Substitutions in a nanobody directed at a MerR family regulator

The target is a MerR family transcriptional regulator from Phyllobacteriaceae.

Target sequence: MDADIARVTSGTPVRRTAPKQLSYIRIGELAREFDVTLRTLRFYEDKGLLRPKRKGLTRLYSEKDRERLRIILRGRKIGFPLRDMKQILDLYGSTTVSAPQVRTFLQKAKKQMDWLEQQHKEIEEAAKELSDMVRDLRNRLGHDKPAFARQVTASN

Starting nanobody, numbered sequentially along the chain: QVQLQESGGGTVQPGGSLKLSCSAAPEKGIIILAMGWFRQAPGQEREFVAGILLLFGITYYADSVKGRFTISRDNAMNAVYLQMNSVKAEDTAVYYCAAGLSGLLITNPEEYNYWGQGTQVTVSS

Co-folded model of the target and the binder:
Amino acid sequence: MDADIARVTSGTPVRRTAPKQLSYIRIGELAREFDVTLRTLRFYEDKGLLRPKRKGLTRLYSEKDRERLRIILRGRKIGFPLRDMKQILDLYGSTTVSAPQVRTFLQKAKKQMDWLEQQHKEIEEAAKELSDMVRDLRNRLGHDKPAFARQVTASN
Amino acid sequence: QVQLQESGGGTVQPGGSLKLSCSAAPEKGIIILAMGWFRQAPGQEREFVAGILLLFGITYYADSVKGRFTISRDNAMNAVYLQMNSVKAEDTAVYYCAAGLSGLLITNPEEYNYWGQGTQVTVSS
């Protein structure tokens, strides 16, 4: 069965409904839209995460490339390595997804979660130490000596 | 096989709010990676409303509903909701839930493998 045909309209197959199905943009426009550098976009292409169409020396990015970039940026914010991002993009690019593929990515996601939880604990501990230091320094500046005595020497 | 069931449709006044729900019941071994809402008014073609990529919760909206509608998901990852705020007469349509096993063109109905039966939303003063 052709899974692309839905019961959107009974008299017309739903293969193409939008007037501008092939909307391409250039690298500069894509960079501005996603607030990334041109170097970043070229790097993702070099790593096989983005696959723009080429017209001579010009890179043309499709709607599919824009959606891939959204996925890349979200996963990188969480801290996934680029090779793991390729696995995620392959999941969304497949017509079917196998249980082994999902299981493999689940293991990588659990590992990243454990790492983030450990970093969170270390950040909380560091913030507490710094908070104690700030309090101590404020006490030394404000509670042990009159502040005006220090300012008398500044105007010379 | 994925069974989709929409609920929450009905009549609402202009400027009002309505929340649509869609639950997915995939058969063993079927993994849903995207869900979306489409709508169809009489005499019109089915159009994209909102969609979500389930792994990261990345959301997409048609320009006509951006800022008024919000798609969200259940933590169980097999249900989605469409919160419709500040509704207008042009929002009157049958709303369909769709689920995709893959596909990066979330606005394209051809990327969705399964469809619900639809729920009517009527905006009338």
């Amino acid at each position: 069965m052709d899974a692309d045909i839905a019961r959107v309209t009974s008299g017309t197959p739903v293969r193409r409904t939008a007037p501008k199905q092939l909307s391409y943009i250039r690298i500069g426009e894509l960079a501005r839209e996603f607030d990334v550098t041109l170097r970043t976009l070229r790097f993702y292409e070099d790593k096989g995460l983005l696959r723009p169409k080429r017209k001579g020396l010009t890179r043309l990015y499709s709607e599919k490339d824009r959606e891939r970039l959204r996925i890349i940026l979200r996963g990188r914010k969480i801290g996934f390595p680029l090779r793991d991002m390729k696995q995620i993009l392959d999941l969304y690019g497949s017509t079917t997804v196998s249980a082994p593929q999902v299981r493999t990515f689940l293991q990588k996601a659990k590992k990243q979660m454990d790492w983030l939880e450990q970093q969170h604990k270390e950040i909380e501990e560091a913030a507490k130490e710094l908070s104690d230091m700030v309090r101590d320094l404020r006490n030394r500046l404000g509670h042990d000596k009159p502040a005006f005595a220090r300012q008398v020497t500044a105007s010379n | 096989q994925v069974q989709l069931q929409e609920s929450g449709g009905g009549t609402v006044q202009p400027g009002g709010s309505l929340k649509l729900s869609c639950s997915a019941a995939p058969e063993k071994g079927i993994i849903i990676l995207a869900m979306g809402w489409f709508r169809q008014a009489p005499g019109q073609e089915r159009e994209f409303v909102a969609g979500i990529l389930l792994l990261f919760g990345i959301t997409y909206y048609a320009d006509s509903v951006k800022g008024r509608f919000t798609i969200s998901r259940d933590n169980a990852m097999n249900a989605v909701y469409l919160q419709m705020n500040s509704v207008k007469a042009e929002d009157t349509a049958v709303y369909y839930c769709a689920a995709g096993l893959s596909g990066l063109l979330i606005t394209n109905p051809e990327e969705y493998n399964y469809w619900g039966q639809g729920t009517q939303v009527t905006v009338s003063s």

All structures and effects described here were computed, and none was confirmed by experiment.

1. The substitution p.Tyr60Asp, in the nanobody's CDR2, left predicted binding essentially unchanged. Tyr60 had rested against target Glu67 and Arg70, whereas aspartate only grazed Arg70 in a shifted pose. Its negative charge near the arginine may have offset the lost ring contacts. The starting design remained the current lead.

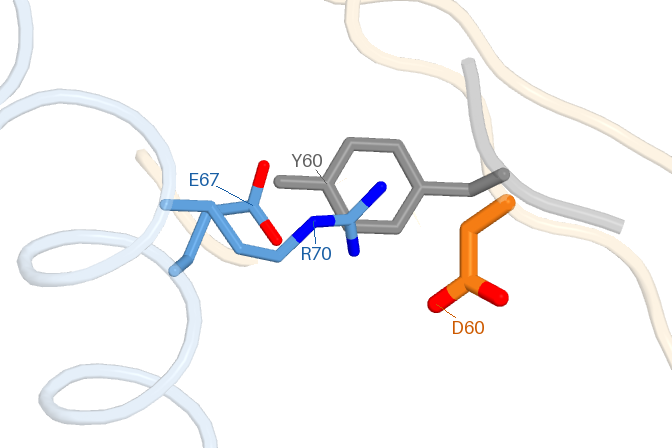
Close-up of p.Tyr60Asp with target Glu67 and Arg70, showing the old side chain in gray, the new in orange and target residues in blue. Throughout, dashed lines are the polar contacts of just the one model drawn; the discussion ignores those that don't recur across predictions.

2. With p.Leu55Phe/p.Gly57Tyr in CDR2, predicted binding improved, giving a new lead. Leu55 had contacted and hydrogen-bonded to target Tyr92; in the altered pose, Phe55 lay against target Phe105 instead. Tyr57, like glycine, scarcely reached target Arg74. Binder Phe56 added contacts with Tyr92 and Phe105, so aromatic packing may have helped, although neither substitution was tested alone.

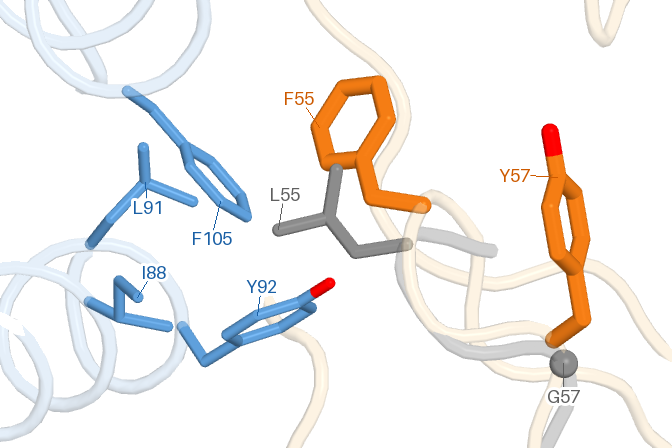
p.Leu55Phe/p.Gly57Tyr with target Ile88, Leu91, Tyr92 and Phe105.

3. Combining p.Phe56His in CDR2 with p.Leu105Gly in CDR3 sharply reduced predicted binding, and no reliable pose emerged. Phe56 had nestled among target Ile71, Arg74, Gly75, Ile78, Phe80, Ile88, Tyr92 and Phe105, a largely nonpolar site likely to disfavor histidine. Leu105 had touched target Glu63 and Lys64. This design could not separate the two effects.

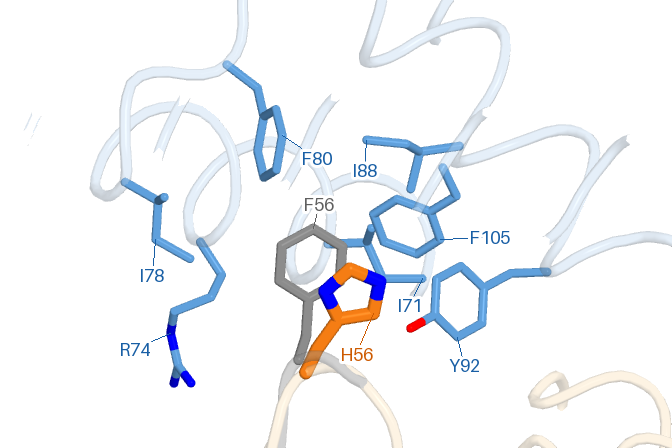
p.Phe56His laid onto the earlier pose, with target residues including Ile71, Ile78, Phe80 and Ile88.

4. Introducing p.Gly103Leu into CDR3 reduced predicted binding. The backbone hydrogen bond to target Tyr92 survived, but the pose moved, separating binder Leu104 from target Gly93 and binder Leu105 from target Lys64. The added side chain may have displaced the loop.

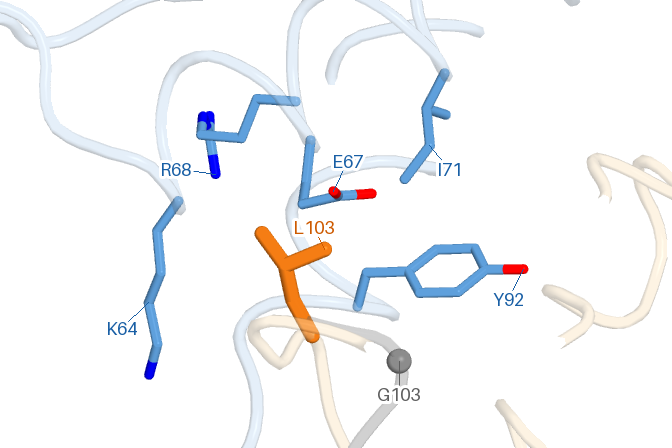
p.Gly103Leu with target Lys64, Glu67, Arg68, Ile71 and Tyr92.

5. The pair p.Leu33Tyr/p.Leu105Lys, in CDR1 and CDR3, greatly reduced predicted binding and could not be placed with confidence. Leu33 had fitted against target Leu91, Tyr92 and Val97, where tyrosine might be too bulky. Lys105 brought positive charge to a position near both target Glu63 and Lys64. Either substitution could have contributed.

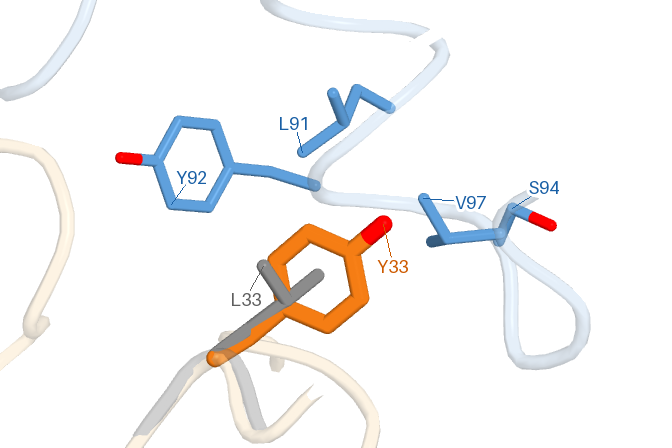
p.Leu33Tyr laid onto the earlier pose, with target Leu91, Tyr92, Ser94 and Val97.

6. For p.Leu33Asn/p.Leu53Ala, in CDR1 and CDR2, predicted binding was strongly reduced, with no dependable pose. Both leucines had touched target Tyr92, and Leu53 also reached target Ile71. A polar amide and a short methyl group together probably left too little hydrophobic surface there.

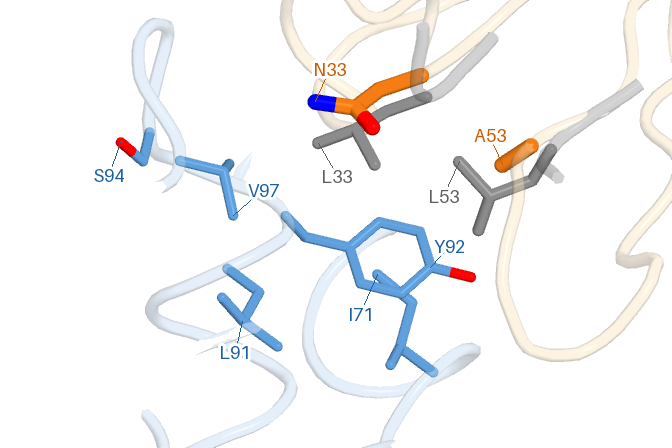
p.Leu33Asn/p.Leu53Ala with target Ile71, Leu91, Tyr92 and Val97.

7. The design carrying p.Leu33Phe/p.Tyr57Phe showed much reduced predicted binding. Phe33 kept leucine's contacts with target Leu91, Tyr92 and Val97, residue 57 still only brushed target Arg74, and binder Leu104 gained a contact with target Glu67. These contacts did not explain the loss.

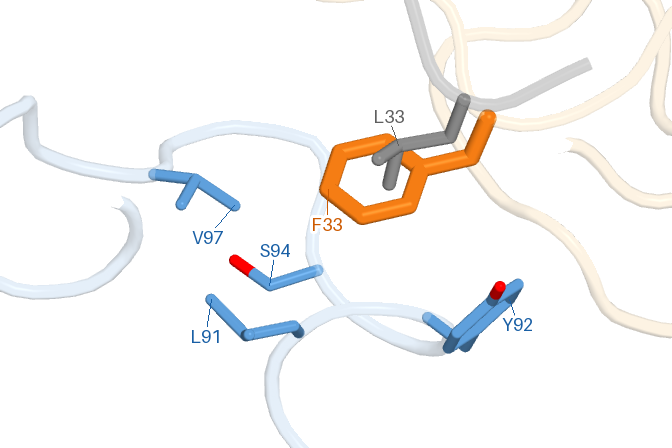
p.Leu33Phe with target Leu91, Tyr92, Ser94 and Val97.

8. On its own, p.Leu33Tyr severely reduced predicted binding, leaving no credible pose. It was therefore sufficient for a loss like that in design 5. The patch formed by target Leu91, Tyr92 and Val97 apparently suited leucine's compact, nonpolar shape better than a rigid ring bearing a hydroxyl.

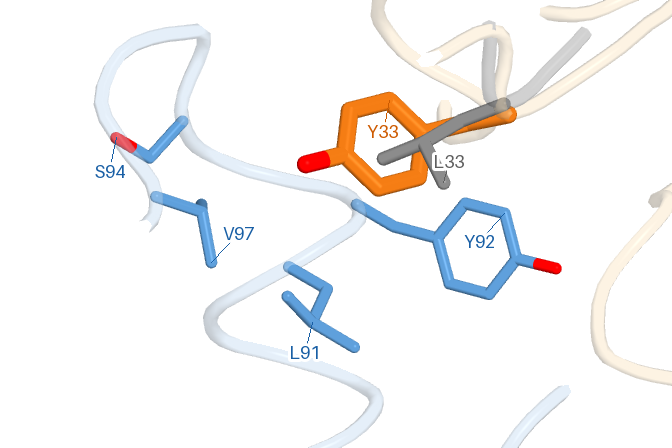
p.Leu33Tyr with target Leu91, Tyr92, Ser94 and Val97.

9. Shortening a CDR2 side chain through p.Leu53Val improved predicted binding, and this design became the current lead. Valine retained target Tyr92 but no longer reached Ile71. Binder Ser102 exchanged its hydrogen bond to Tyr92 for a backbone bond to target Gly93, while binder Gly103 lost its bond to Tyr92 and Leu33 left target Leu91. The contacts offered no clear reason for the gain.

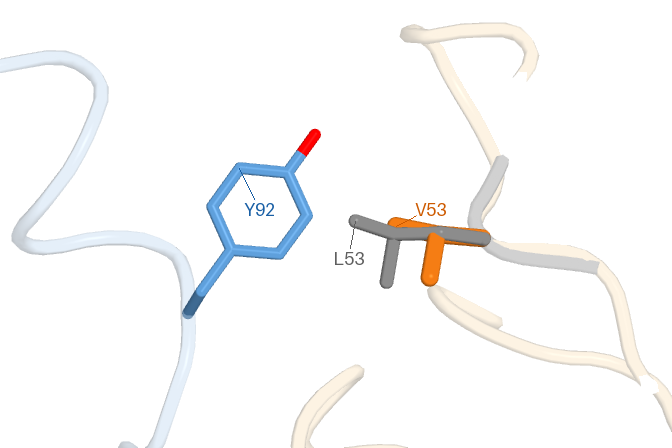
p.Leu53Val with target Tyr92, the old binder laid onto the new pose.

10. Next, p.Leu105Gly improved predicted binding and was carried forward. Glycine gave up contacts with target Glu63 and Lys64 but kept a backbone hydrogen bond to Glu67. As the pose adjusted, binder Leu33 regained target Leu91, and binder Phe55 and Ser102 engaged Tyr92. Removing a hydrophobic group from charged surroundings may have eased the fit. The result also cast suspicion on His56 in design 3, although the background differed.

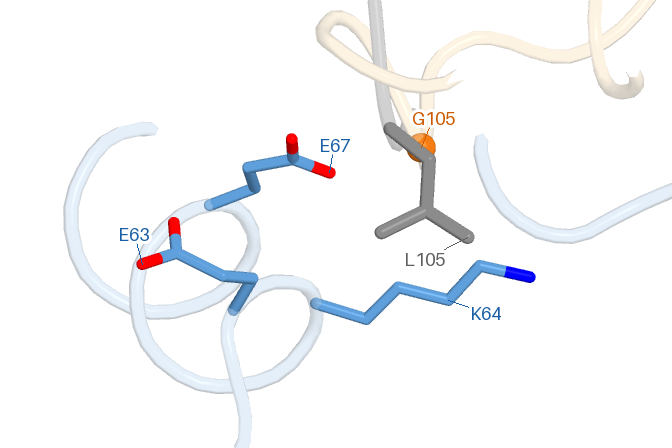
p.Leu105Gly with target Glu63, Lys64 and Glu67.

11. When p.Gly103Ser/p.Gly105Tyr replaced two CDR3 glycines, predicted binding was markedly reduced. In the current lead, Gly103 again shared a backbone hydrogen bond with target Tyr92; serine merely packed there. Tyr105 touched target Lys64 and kept the Glu67 bond, while binder Phe55 lost Tyr92. Either new side chain may have constrained the loop.

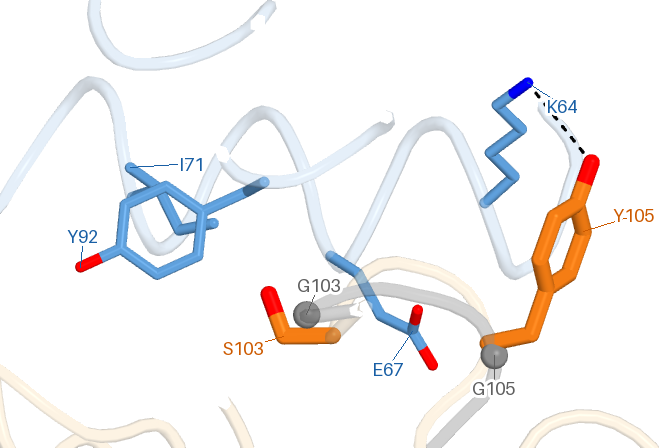
p.Gly103Ser/p.Gly105Tyr with target Lys64, Glu67, Ile71 and Tyr92.

12. Applied to the current lead, p.Gly103Leu reduced predicted binding by a wide margin. Leucine pressed against target Tyr92 without the backbone bond. The binder shifted and gained contacts with target Arg74 and Glu67, but its Leu33 lost target Leu91 and Val97, and its Val53 lost Tyr92. The extra bulk seemed to unseat neighboring loops.

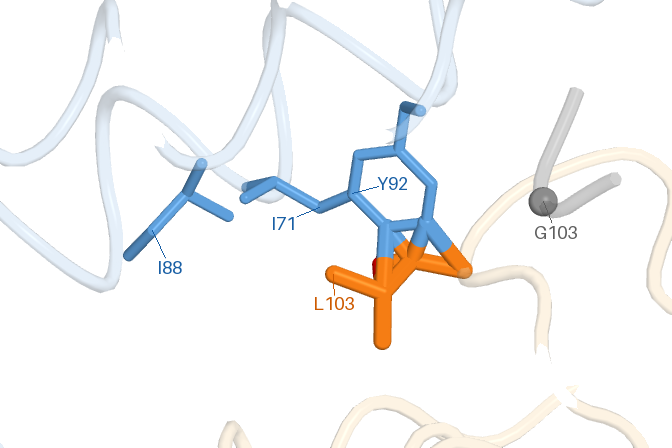
p.Gly103Leu with target Ile71, Ile88 and Tyr92.

13. With p.Ile31Lys/p.Ile106Lys, in CDR1 and CDR3, predicted binding was heavily reduced and the pose became uncertain. Ile31 had contacted target Val97 and Val102, poor partners for a charge. Ile106 had packed against and hydrogen-bonded to target Glu67. Lysine could in principle pair with that glutamate, but any such benefit did not rescue the combination.

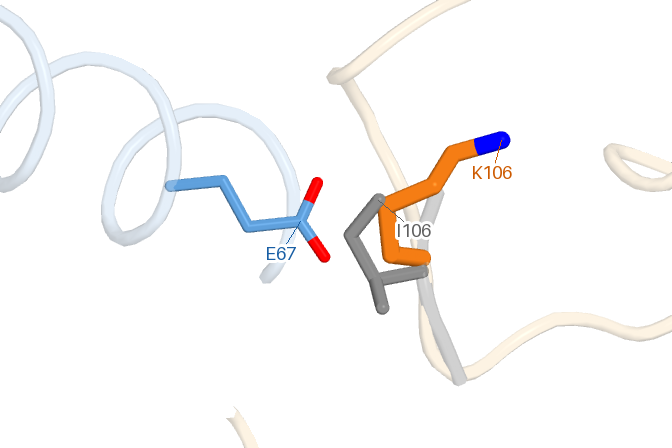
p.Ile106Lys laid onto the earlier pose, with target Glu67.

14. The single substitution p.Gly103Asn greatly reduced predicted binding and yielded no trustworthy pose. Glycine had bonded to target Tyr92 through its backbone. Since polar asparagine fared poorly just as leucine had, limited space or backbone freedom seemed a likelier cause than polarity.

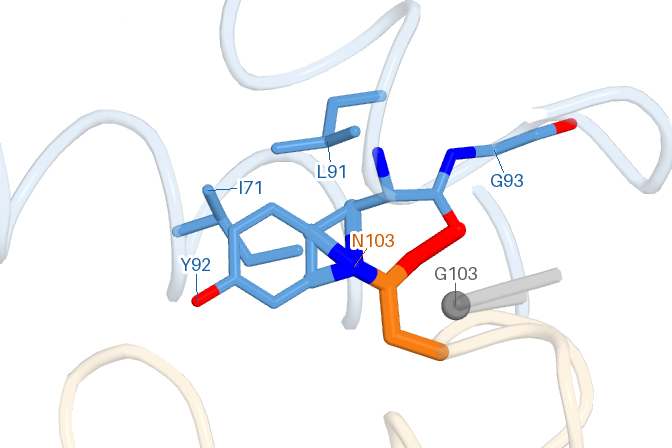
p.Gly103Asn with target Ile71, Leu91, Tyr92 and Gly93.

15. After p.Gly103Ile, predicted binding was again much reduced. Isoleucine preserved the backbone bond and reached target Ile71, Ile88 and Tyr92. However, the pose moved, and binder Leu33 and Val53 lost the same partners as in design 12. New hydrophobic contacts apparently could not compensate for disturbing established ones.

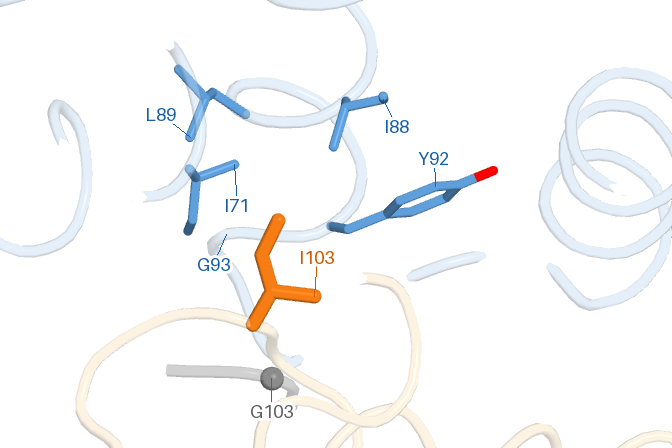
p.Gly103Ile with target Ile71, Ile88, Leu89, Tyr92 and Gly93.

16. The CDR2 pair p.Val53Leu/p.Leu54His improved predicted binding and became the current lead. Restored Leu53 reached target Ile71 again, and His54 maintained the backbone hydrogen bond to Tyr92. Binder Phe55 gained target Leu91, Phe56 moved its backbone bond from Arg74 to Tyr92, and Tyr57 bonded to Arg74. Binder Ile31 lost target Val102, and Leu104 lost Tyr92. CDR2 may have seated more snugly, but neither substitution could be credited alone.

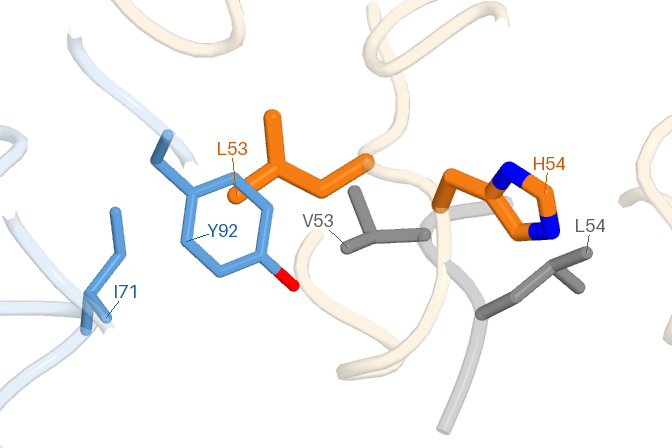
p.Val53Leu/p.Leu54His with target Ile71 and Tyr92.

Design 16 was the best overall, with a confidently modelled interface and predicted binding far improved over the start. It carried p.Leu54His/p.Leu55Phe/p.Gly57Tyr/p.Leu105Gly, position 53 having returned to leucine.

Final sequence: QVQLQESGGGTVQPGGSLKLSCSAAPEKGIIILAMGWFRQAPGQEREFVAGILHFFYITYYADSVKGRFTISRDNAMNAVYLQMNSVKAEDTAVYYCAAGLSGLGITNPEEYNYWGQGTQVTVSS

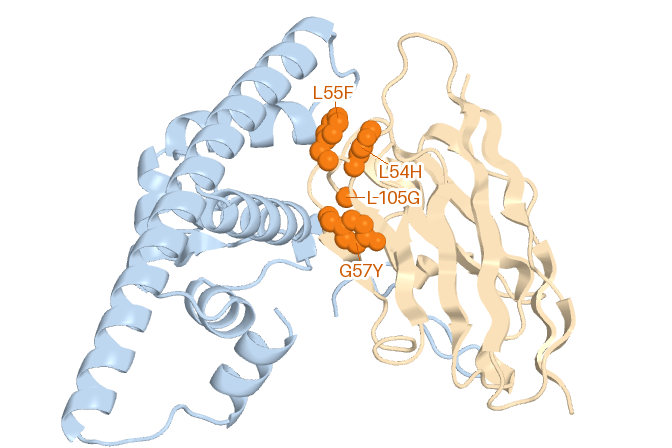
The whole final complex, with the target pale blue, the binder pale orange and side chains differing from the start as orange spheres.

The predictions favored hydrophobic packing around target Tyr92. Binder Phe56 occupied the site lined by target Ile71, Ile78, Phe80 and Ile88, with Phe55 against target Leu91 and Phe105. Leucine suited binder position 33, and position 53 accepted leucine or valine. Along the charged target helix, binder Ile58 and Tyr60 lay against Arg70, although position 60 tolerated aspartate, and binder Glu111 formed a salt bridge with Lys64.

The modelled interface also favored close backbone approach: binder residues 54, 56 and 103 bonded to target Tyr92, residue 57 to Arg74, and residues 105 and 106 to Glu67. Glycine was preferred at binder positions 103 and 105. The predictions argued most clearly against a side chain at 103 or tyrosine at 33. Less certainly, because they were tested only in pairs, they disfavored phenylalanine or asparagine at 33, alanine at 53, histidine at 56, and lysine at 31, 105 or 106.